Shaping a nanobody to the surface of the protease Prp

A surface that mixes hydrocarbon side chains, a carboxylate and exposed backbone poses a chemical problem. A binder gains by covering the nonpolar atoms, but every polar group it strips of water needs a new partner. The site considered here, formed by a helix, strands and loops, belongs to the ribosomal processing cysteine protease Prp from Eubacteriales.

The target sequence is: MRNSRRTVPEIRGIRAVIEKRGETYLGFQTNGHAYFAPSGQDIVCAAVSMISIQTVNAIEALTTSAVTAEVKDGCLTCRLQTDSPEAQLLFKSYELGLNMILQEYGAQYIQIEYREV

The starting nanobody is: QVQLQESGGGLVQAGGSLRLSCAASGNTFDIHRMGWYRQAPGKERELVASIKSDGGASYADSVKGRFTISRDNAKNTVYLQMNSLKPEDTAVYYCAAREPGPLGLFGGIHNQFQYWGQGTQVTVSS

Predicted structure:
Amino acid sequence: MRNSRRTVPEIRGIRAVIEKRGETYLGFQTNGHAYFAPSGQDIVCAAVSMISIQTVNAIEALTTSAVTAEVKDGCLTCRLQTDSPEAQLLFKSYELGLNMILQEYGAQYIQIEYREV
Amino acid sequence: QVQLQESGGGLVQAGGSLRLSCAASGNTFDIHRMGWYRQAPGKERELVASIKSDGGASYADSVKGRFTISRDNAKNTVYLQMNSLKPEDTAVYYCAAREPGPLGLFGGIHNQFQYWGQGTQVTVSS
Repeated sequence: MRNSRRTVPEIRGIRAVIEKRGETYLGFQTNGHAYFAPSGQDIVCAAVSMISIQTVNAIEALTTSAVTAEVKDGCLTCRLQTDSPEAQLLFKSYELGLNMILQEYGAQYIQIEYREV
Repeated sequence: QVQLQESGGGLVQAGGSLRLSCAASGNTFDIHRMGWYRQAPGKERELVASIKSDGGASYADSVKGRFTISRDNAKNTVYLQMNSLKPEDTAVYYCAAREPGPLGLFGGIHNQFQYWGQGTQVTVSS
């Protein structure tokens, strides 16, 4: 008797993808029903949105690096255009923030994936 | 409204040097970042170098060590010094400028260059 093919679990929360080449961070995407309208109850969505937007703004304001970012179809995409050690530190801070949210609320609300690019 | 005018392009032998200039005019007080893009035939436009109003500069890996961006805030002019030129540097070079994007948490993020020059051709012969 053969095992059924495994399926990817239905995503009910935020899916965050960190894009890397080896150990170098190159960007991220966040997917899910990301709404900035106050619902009063979606603290995970608010937390992920804040650290995502803060990271984009911090790289642009505090480092020499250029980034591009866009929101399309509820997906925030951030991509590094020129690198710096300070931008790499800010990506590490972003990753730390996602892991803190995951540890606090659990995998049913946020999943963190890595993509080699 | 900001207008950008490039100059300094041309034909140069491999190993040679060129200096591009980009003069900005109009309402330039709020320009946060200026930069140089290039586009070779059949390729996507790529950011080559950028410089913030405080002088902070960054470069694409393909030109690091060979190209230097600088700015003269008194003249509202940005320069790209291109040394050790290679045939693969052949492209149309565009000057671009960006005002600061919105910093709001819920209004979206706008960090694309809004103002563009007409482009200047750089051709590097072998």

Residues are numbered sequentially along each chain, not by an antibody scheme. All structures and effects on binding are computed predictions, not measurements. Each mutant is made from, and compared with, the best design so far, called the baseline.

At the start, all three of the nanobody's binding loops, or CDRs, meet the target. Arg33 in CDR1 and Arg98 in CDR3 form salt bridges with target Glu60, while Lys52 and Ser58 in CDR2 lie along the loop that follows the target helix. Other CDR3 residues reach the helix and strands, and framework Leu47 rests against target Gln81 and Thr82.

The first mutant changes phenylalanine 113 to tryptophan in CDR3, and predicted binding is improved. Phenylalanine has no lasting contact with the target, whereas tryptophan hydrogen bonds to target Gln81. The indole ring keeps the position aromatic and adds an NH donor, which probably explains the gain. Binder Tyr37 also gains a hydrogen bond to Gln81, although binder Asn111 loses its bond to the backbone of target Val67. This mutant becomes the baseline.

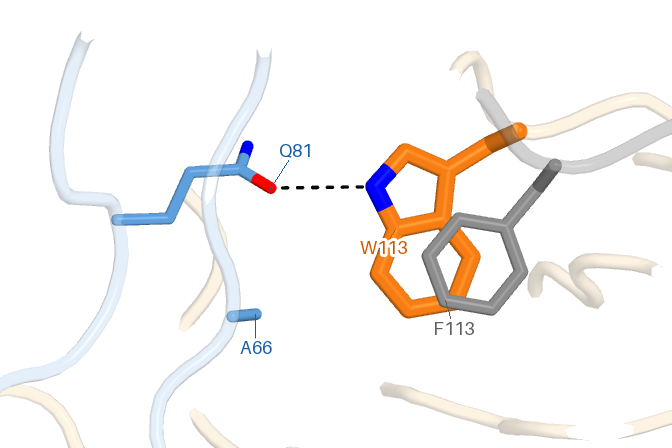
Phenylalanine 113 to tryptophan, with the old side chain in gray, the new one in orange, and target Ala66 and Gln81 in blue. Only one of the repeated predictions is pictured each time, with dashes for its possible hydrogen bonds; the description keeps to bonds found in a majority of the models.

Changing arginine 33 to histidine in CDR1 has a strongly negative predicted effect. Besides pairing with target Glu60, arginine hydrogen bonds to the backbone of Glu60, Thr64 and Ser65 and lies against Ala66. Histidine is shorter and mostly uncharged, so it probably cannot span this network, but the mutant cannot be placed reliably on the target. Arg33 stays.

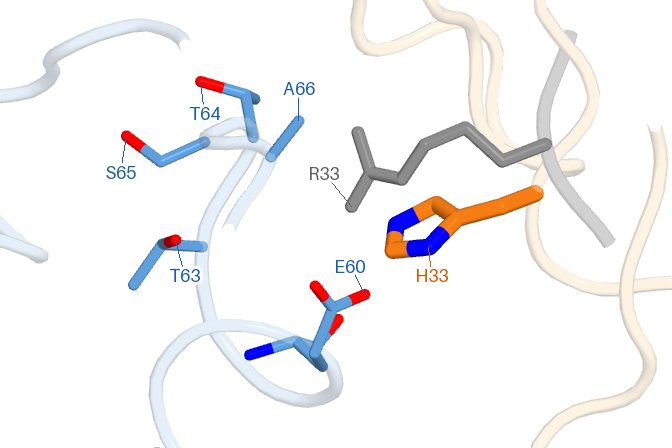
Arginine 33 to histidine, near target Glu60, Thr64, Ser65 and Ala66.

With glycine 104 to leucine in CDR3, predicted binding is improved. Glycine only grazes target Ile53. Leucine settles among target Tyr35, Ile53, Val56 and Leu76, and its backbone hydrogen bonds to Asn57. The neighboring binder residues adjust: Leu103 meets target Val67 and Phe106 meets target Met50, while Leu105 loosens from Ile53. Burial of a largely nonpolar patch is the likely benefit, and Leu104 is carried forward.

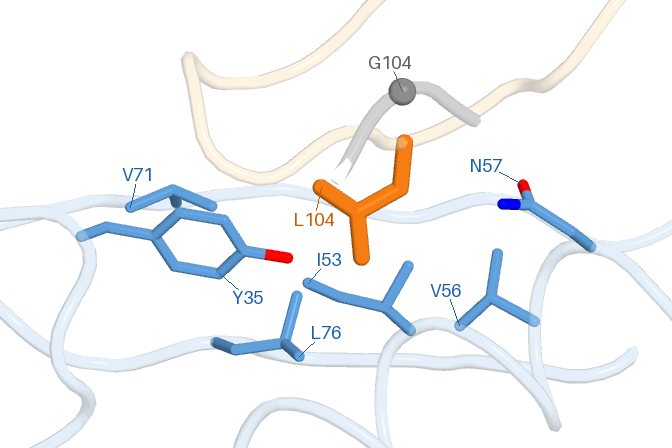
Glycine 104 to leucine, with the old binder laid onto the new pose, among target Tyr35, Ile53, Val56, Asn57 and Leu76.

The next mutant combines leucine 103 to valine with leucine 105 to arginine, both in CDR3, and the predicted effect is positive. Valine keeps the contacts with target Val56 and Glu60 and the backbone hydrogen bond to Asn57, but trades Val67 for Thr68. Binder Leu104 and His110 also come to rest on target Ala69. Position 105 hardly meets the target before or after. A compact valine may seat the loop better, or arginine may suit an exposed position, but the two effects cannot be separated. Both changes join the baseline.

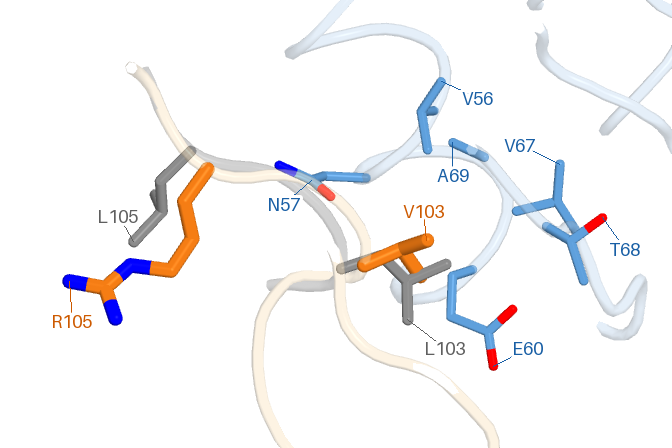
Leucine 103 to valine and leucine 105 to arginine, with target Val56, Asn57, Glu60 and Val67 to Ala69.

Changing serine 58 to glycine in CDR2 reduces predicted binding. Serine fits against target Thr64 and hydrogen bonds to its backbone and to Thr82. Glycine merely brushes these threonines, and binder Leu47 and His110 lose contacts too. The serine hydroxyl appears to bridge two target loops, and it is retained.

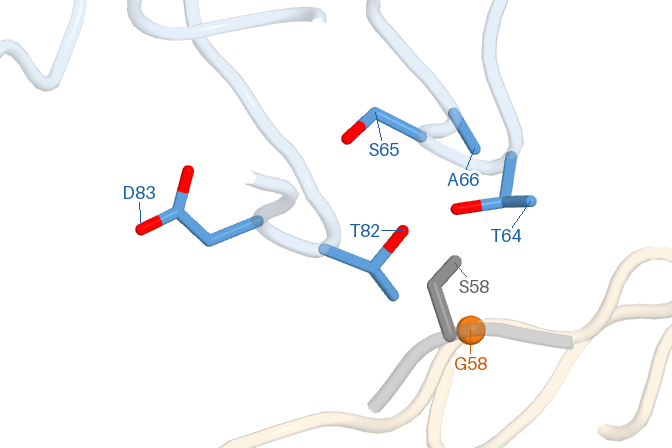
Serine 58 to glycine, near target Thr64 and Thr82.

For arginine 33 to tyrosine, predicted binding is greatly reduced. No dependable arrangement of the complex emerges, so the new contacts are unknown. Tyrosine is long and can donate a hydrogen bond, but its rigid, neutral ring is presumably a poor substitute for arginine's charge and multiple donors at target Glu60 and the nearby backbone. The baseline stands.

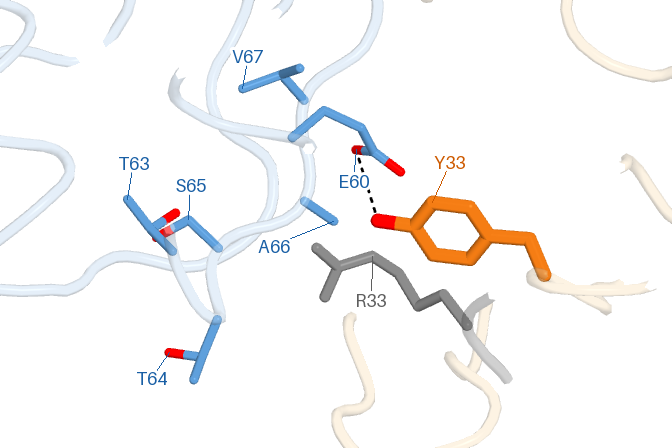
Arginine 33 to tyrosine, with target Glu60 and Thr63 to Val67.

Changing histidine 110 to glycine in CDR3 leaves predicted binding essentially unchanged. Histidine lies along target Ala69, Glu70 and Val71 and hydrogen bonds to the Val71 backbone. Glycine gives up these contacts, but binder Ile109 now packs against the same stretch of strand, which may compensate. The change is not adopted.

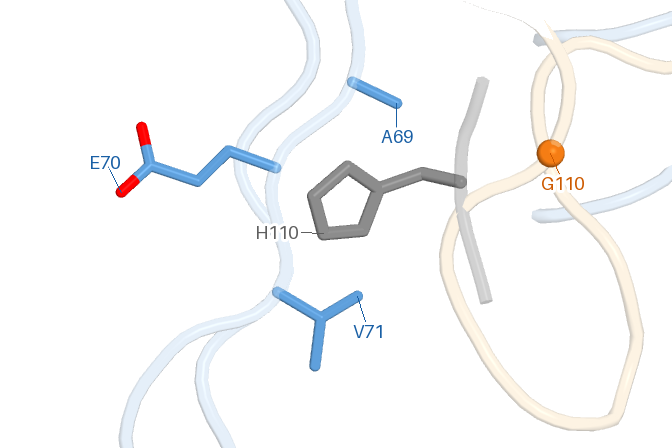
Histidine 110 to glycine, beside target Ala69, Glu70 and Val71.

The predicted effect of serine 58 to asparagine is strongly negative. Asparagine still touches target Thr64 and Thr82, but makes none of serine's hydrogen bonds. Further away, binder Tyr37 loses its bond to target Gln81, and binder Arg98 its bond to the backbone of target Val67. Polarity alone seems insufficient here, perhaps because the larger amide holds its bonding atoms out of position. Ser58 remains.

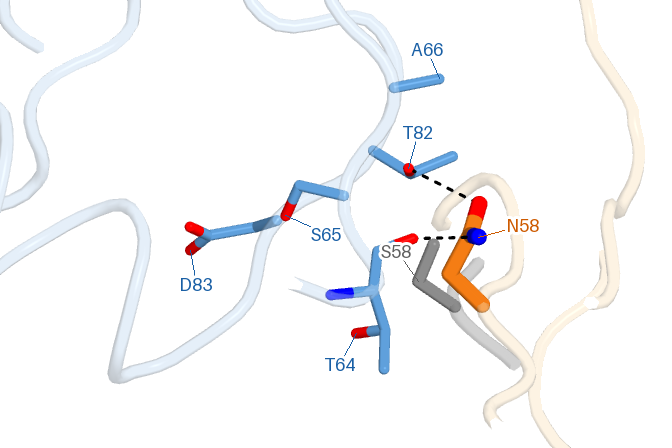
Serine 58 to asparagine, near target Thr64 and Thr82.

Tyrosine 59 to isoleucine in CDR2, together with arginine 105 to lysine in CDR3, reduces predicted binding. Tyrosine skims target Thr82 and Asp83, and isoleucine only Thr82, while either residue at 105 just reaches target Ile53. Elsewhere, binder Ser58 and Ile109 gain contacts, and His32, Leu47 and Arg98 lose some. These shifts do not show which change is responsible, and neither is kept.

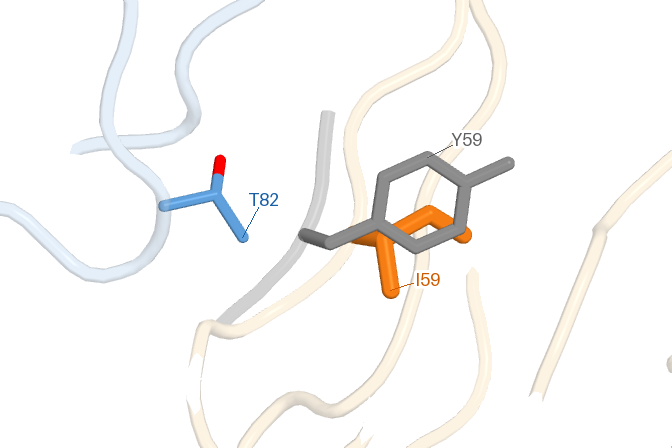
Tyrosine 59 to isoleucine, beside target Thr82.

With isoleucine 109 to serine in CDR3, the predicted effect is positive. Isoleucine has no stable target contact in the current baseline, and serine makes none either. Binder His110 even loses its hold on target Val71, so the contacts do not explain the gain. A small polar residue may simply suit a position facing water. Ser109 enters the baseline.

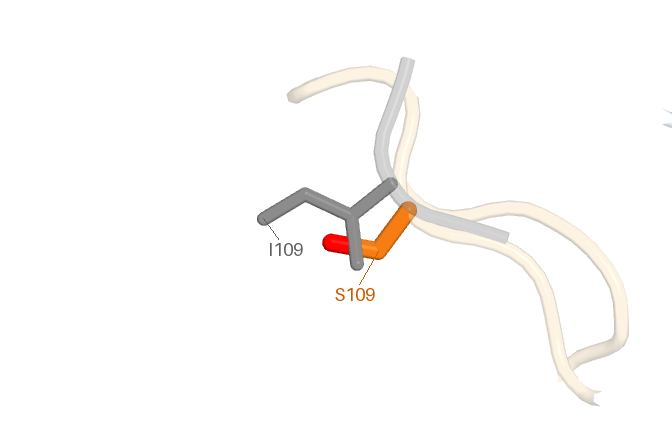
Isoleucine 109 to serine, with no target residue close enough to be drawn.

Serine 58 to glycine is now tried on this new baseline, and predicted binding is again reduced. The hydrogen bonds to target Thr64 and Thr82 give way to glancing contact, and binder Tyr59 loses a backbone hydrogen bond with target Asp83. A new bond from binder Lys52 to the backbone of target Glu60 apparently does not make up the loss. Serine is kept.

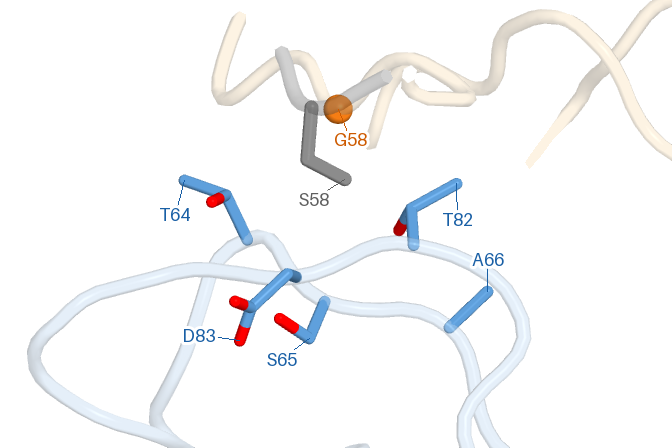
Serine 58 to glycine, with target Thr64, Thr82 and Asp83.

After changing glutamate 99 to serine in CDR3, predicted binding is about the same. Neither side chain engages the target steadily, which suggests that this charge matters little to the interface. Binder Val103 loses its contact with target Thr68 at no evident cost. The baseline keeps Glu99.

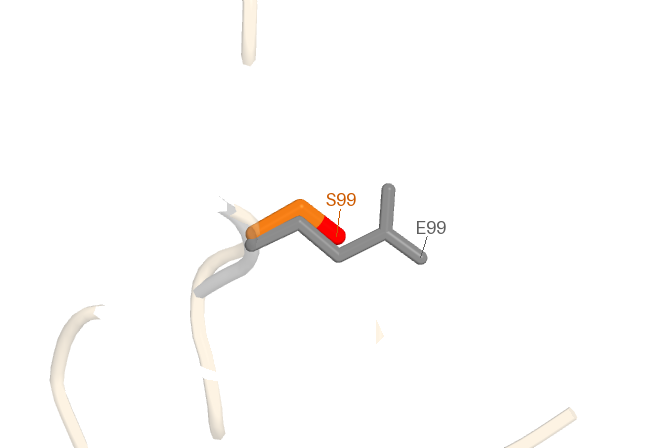
Glutamate 99 to serine, with no target residue near enough to show.

Changing serine 58 to arginine sharply reduces predicted binding. The mutant's position on the target is too uncertain to assign contacts. A plausible reading is that the space where serine bonds to target Thr64 and Thr82 cannot hold a long, charged side chain. The change is discarded.

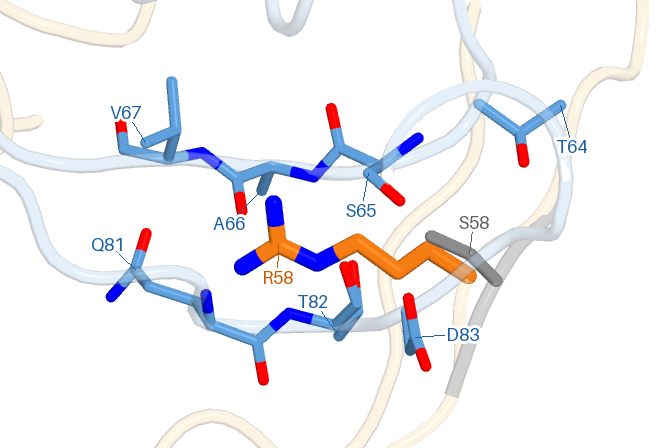
Serine 58 to arginine, with the mutant laid onto the earlier design's pose, near target Thr64, Gln81 and Thr82.

Pairing tyrosine 59 to isoleucine with proline 100 to lysine has a negative predicted effect. Position 59 loses its backbone hydrogen bond with target Asp83 and only brushes Thr82. Position 100, in CDR3, has no persistent target contact in either form, though removing proline could loosen the loop. Both mutants containing Ile59 fare worse, which casts suspicion on it, but it is not tested alone. The baseline is retained.

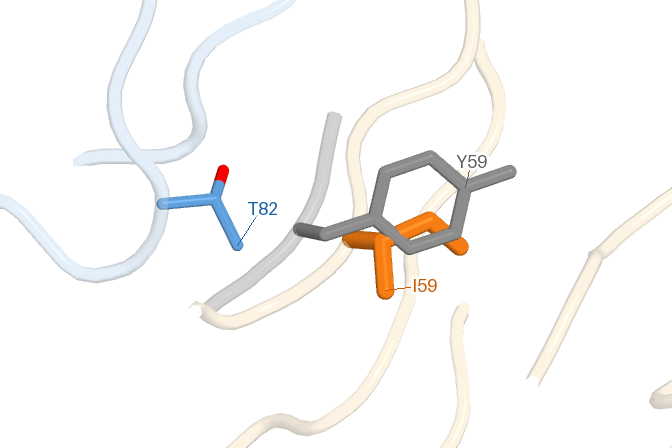
Tyrosine 59 to isoleucine, with target Thr82.

For arginine 33 to serine, the predicted effect is strongly negative. Serine can still hydrogen bond to target Glu60, but the salt bridge, the bonds to the target backbone and the contact with Ala66 disappear. Binder Lys52 takes up some of these partners, while binder His32 and Tyr37 lose their bonds to target Glu60 and Gln81, respectively. As with histidine and tyrosine, the likely deficit is arginine's combination of reach, charge and donors. Arg33 is kept.

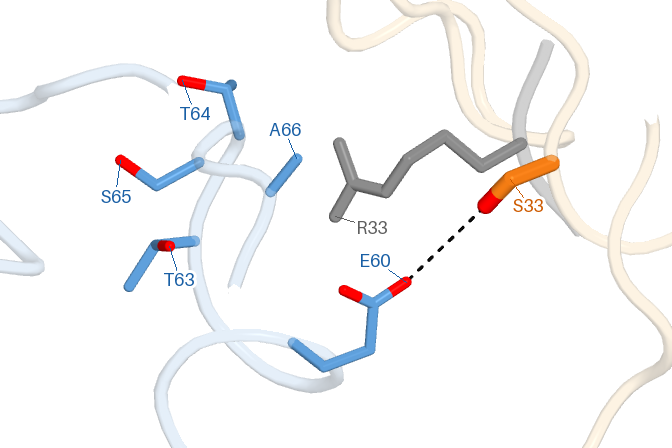
Arginine 33 to serine, near target Glu60, Thr64, Ser65 and Ala66.

When glycine 56 to asparagine in CDR2 is combined with glycine 108 to leucine in CDR3, predicted binding is greatly reduced. Asn56 presses against target Thr64, which glycine only grazes, while Leu108 finds no steady partner in place of glycine's faint contact with target Val71. Binder His32 stops packing against target Glu60, and binder Tyr59 loses its bond to target Asp83. Either glycine might permit a close approach or a backbone turn that a larger residue resists. Neither change is adopted.

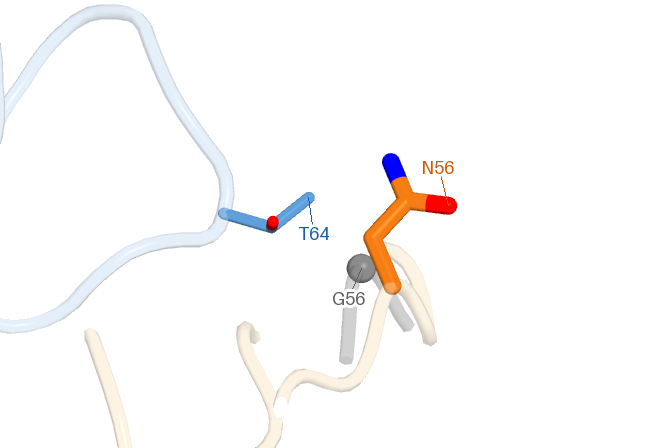
Glycine 56 to asparagine, beside target Thr64.

The best design overall is therefore the baseline carrying Val103, Leu104, Arg105, Ser109 and Trp113. Its predicted binding is greatly improved over the start, although confidence in the modelled interface is only moderate.

Its sequence is: QVQLQESGGGLVQAGGSLRLSCAASGNTFDIHRMGWYRQAPGKERELVASIKSDGGASYADSVKGRFTISRDNAKNTVYLQMNSLKPEDTAVYYCAAREPGPVLRFGGSHNQWQYWGQGTQVTVSS

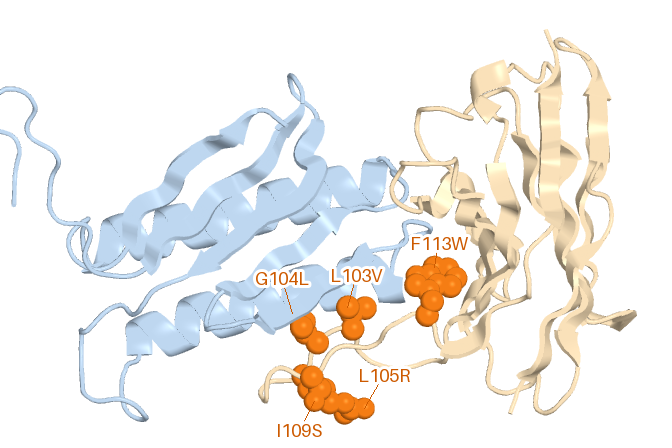
The final complex, with the target in pale blue, the binder in pale orange, and side chains that differ from the start as orange spheres.

Against this target, the predictions favor a closely fitted polar network beside a covered nonpolar patch. The network calls for arginine at binder position 33, joined by Arg98 and His32 around target Glu60, and for a small hydroxyl, serine, at position 58 between target Thr64 and Thr82. The patch around target Ile53, Val56 and Leu76 favors an aliphatic side chain such as leucine at binder position 104, flanked by nonpolar residues at 103 and 106. At 113, an aromatic residue able to hydrogen bond to target Gln81 is preferred.

Away from steady contact, polar residues are accommodated: serine is favored at binder position 109, and arginine at 105 is supported only in combination with Val103. The side chains at 99 and 110 seem to matter little. The predictions argue against giving up Arg33, against shrinking or enlarging Ser58 and, less certainly because the changes come in pairs, against replacing Tyr59 or the glycines at 56 and 108.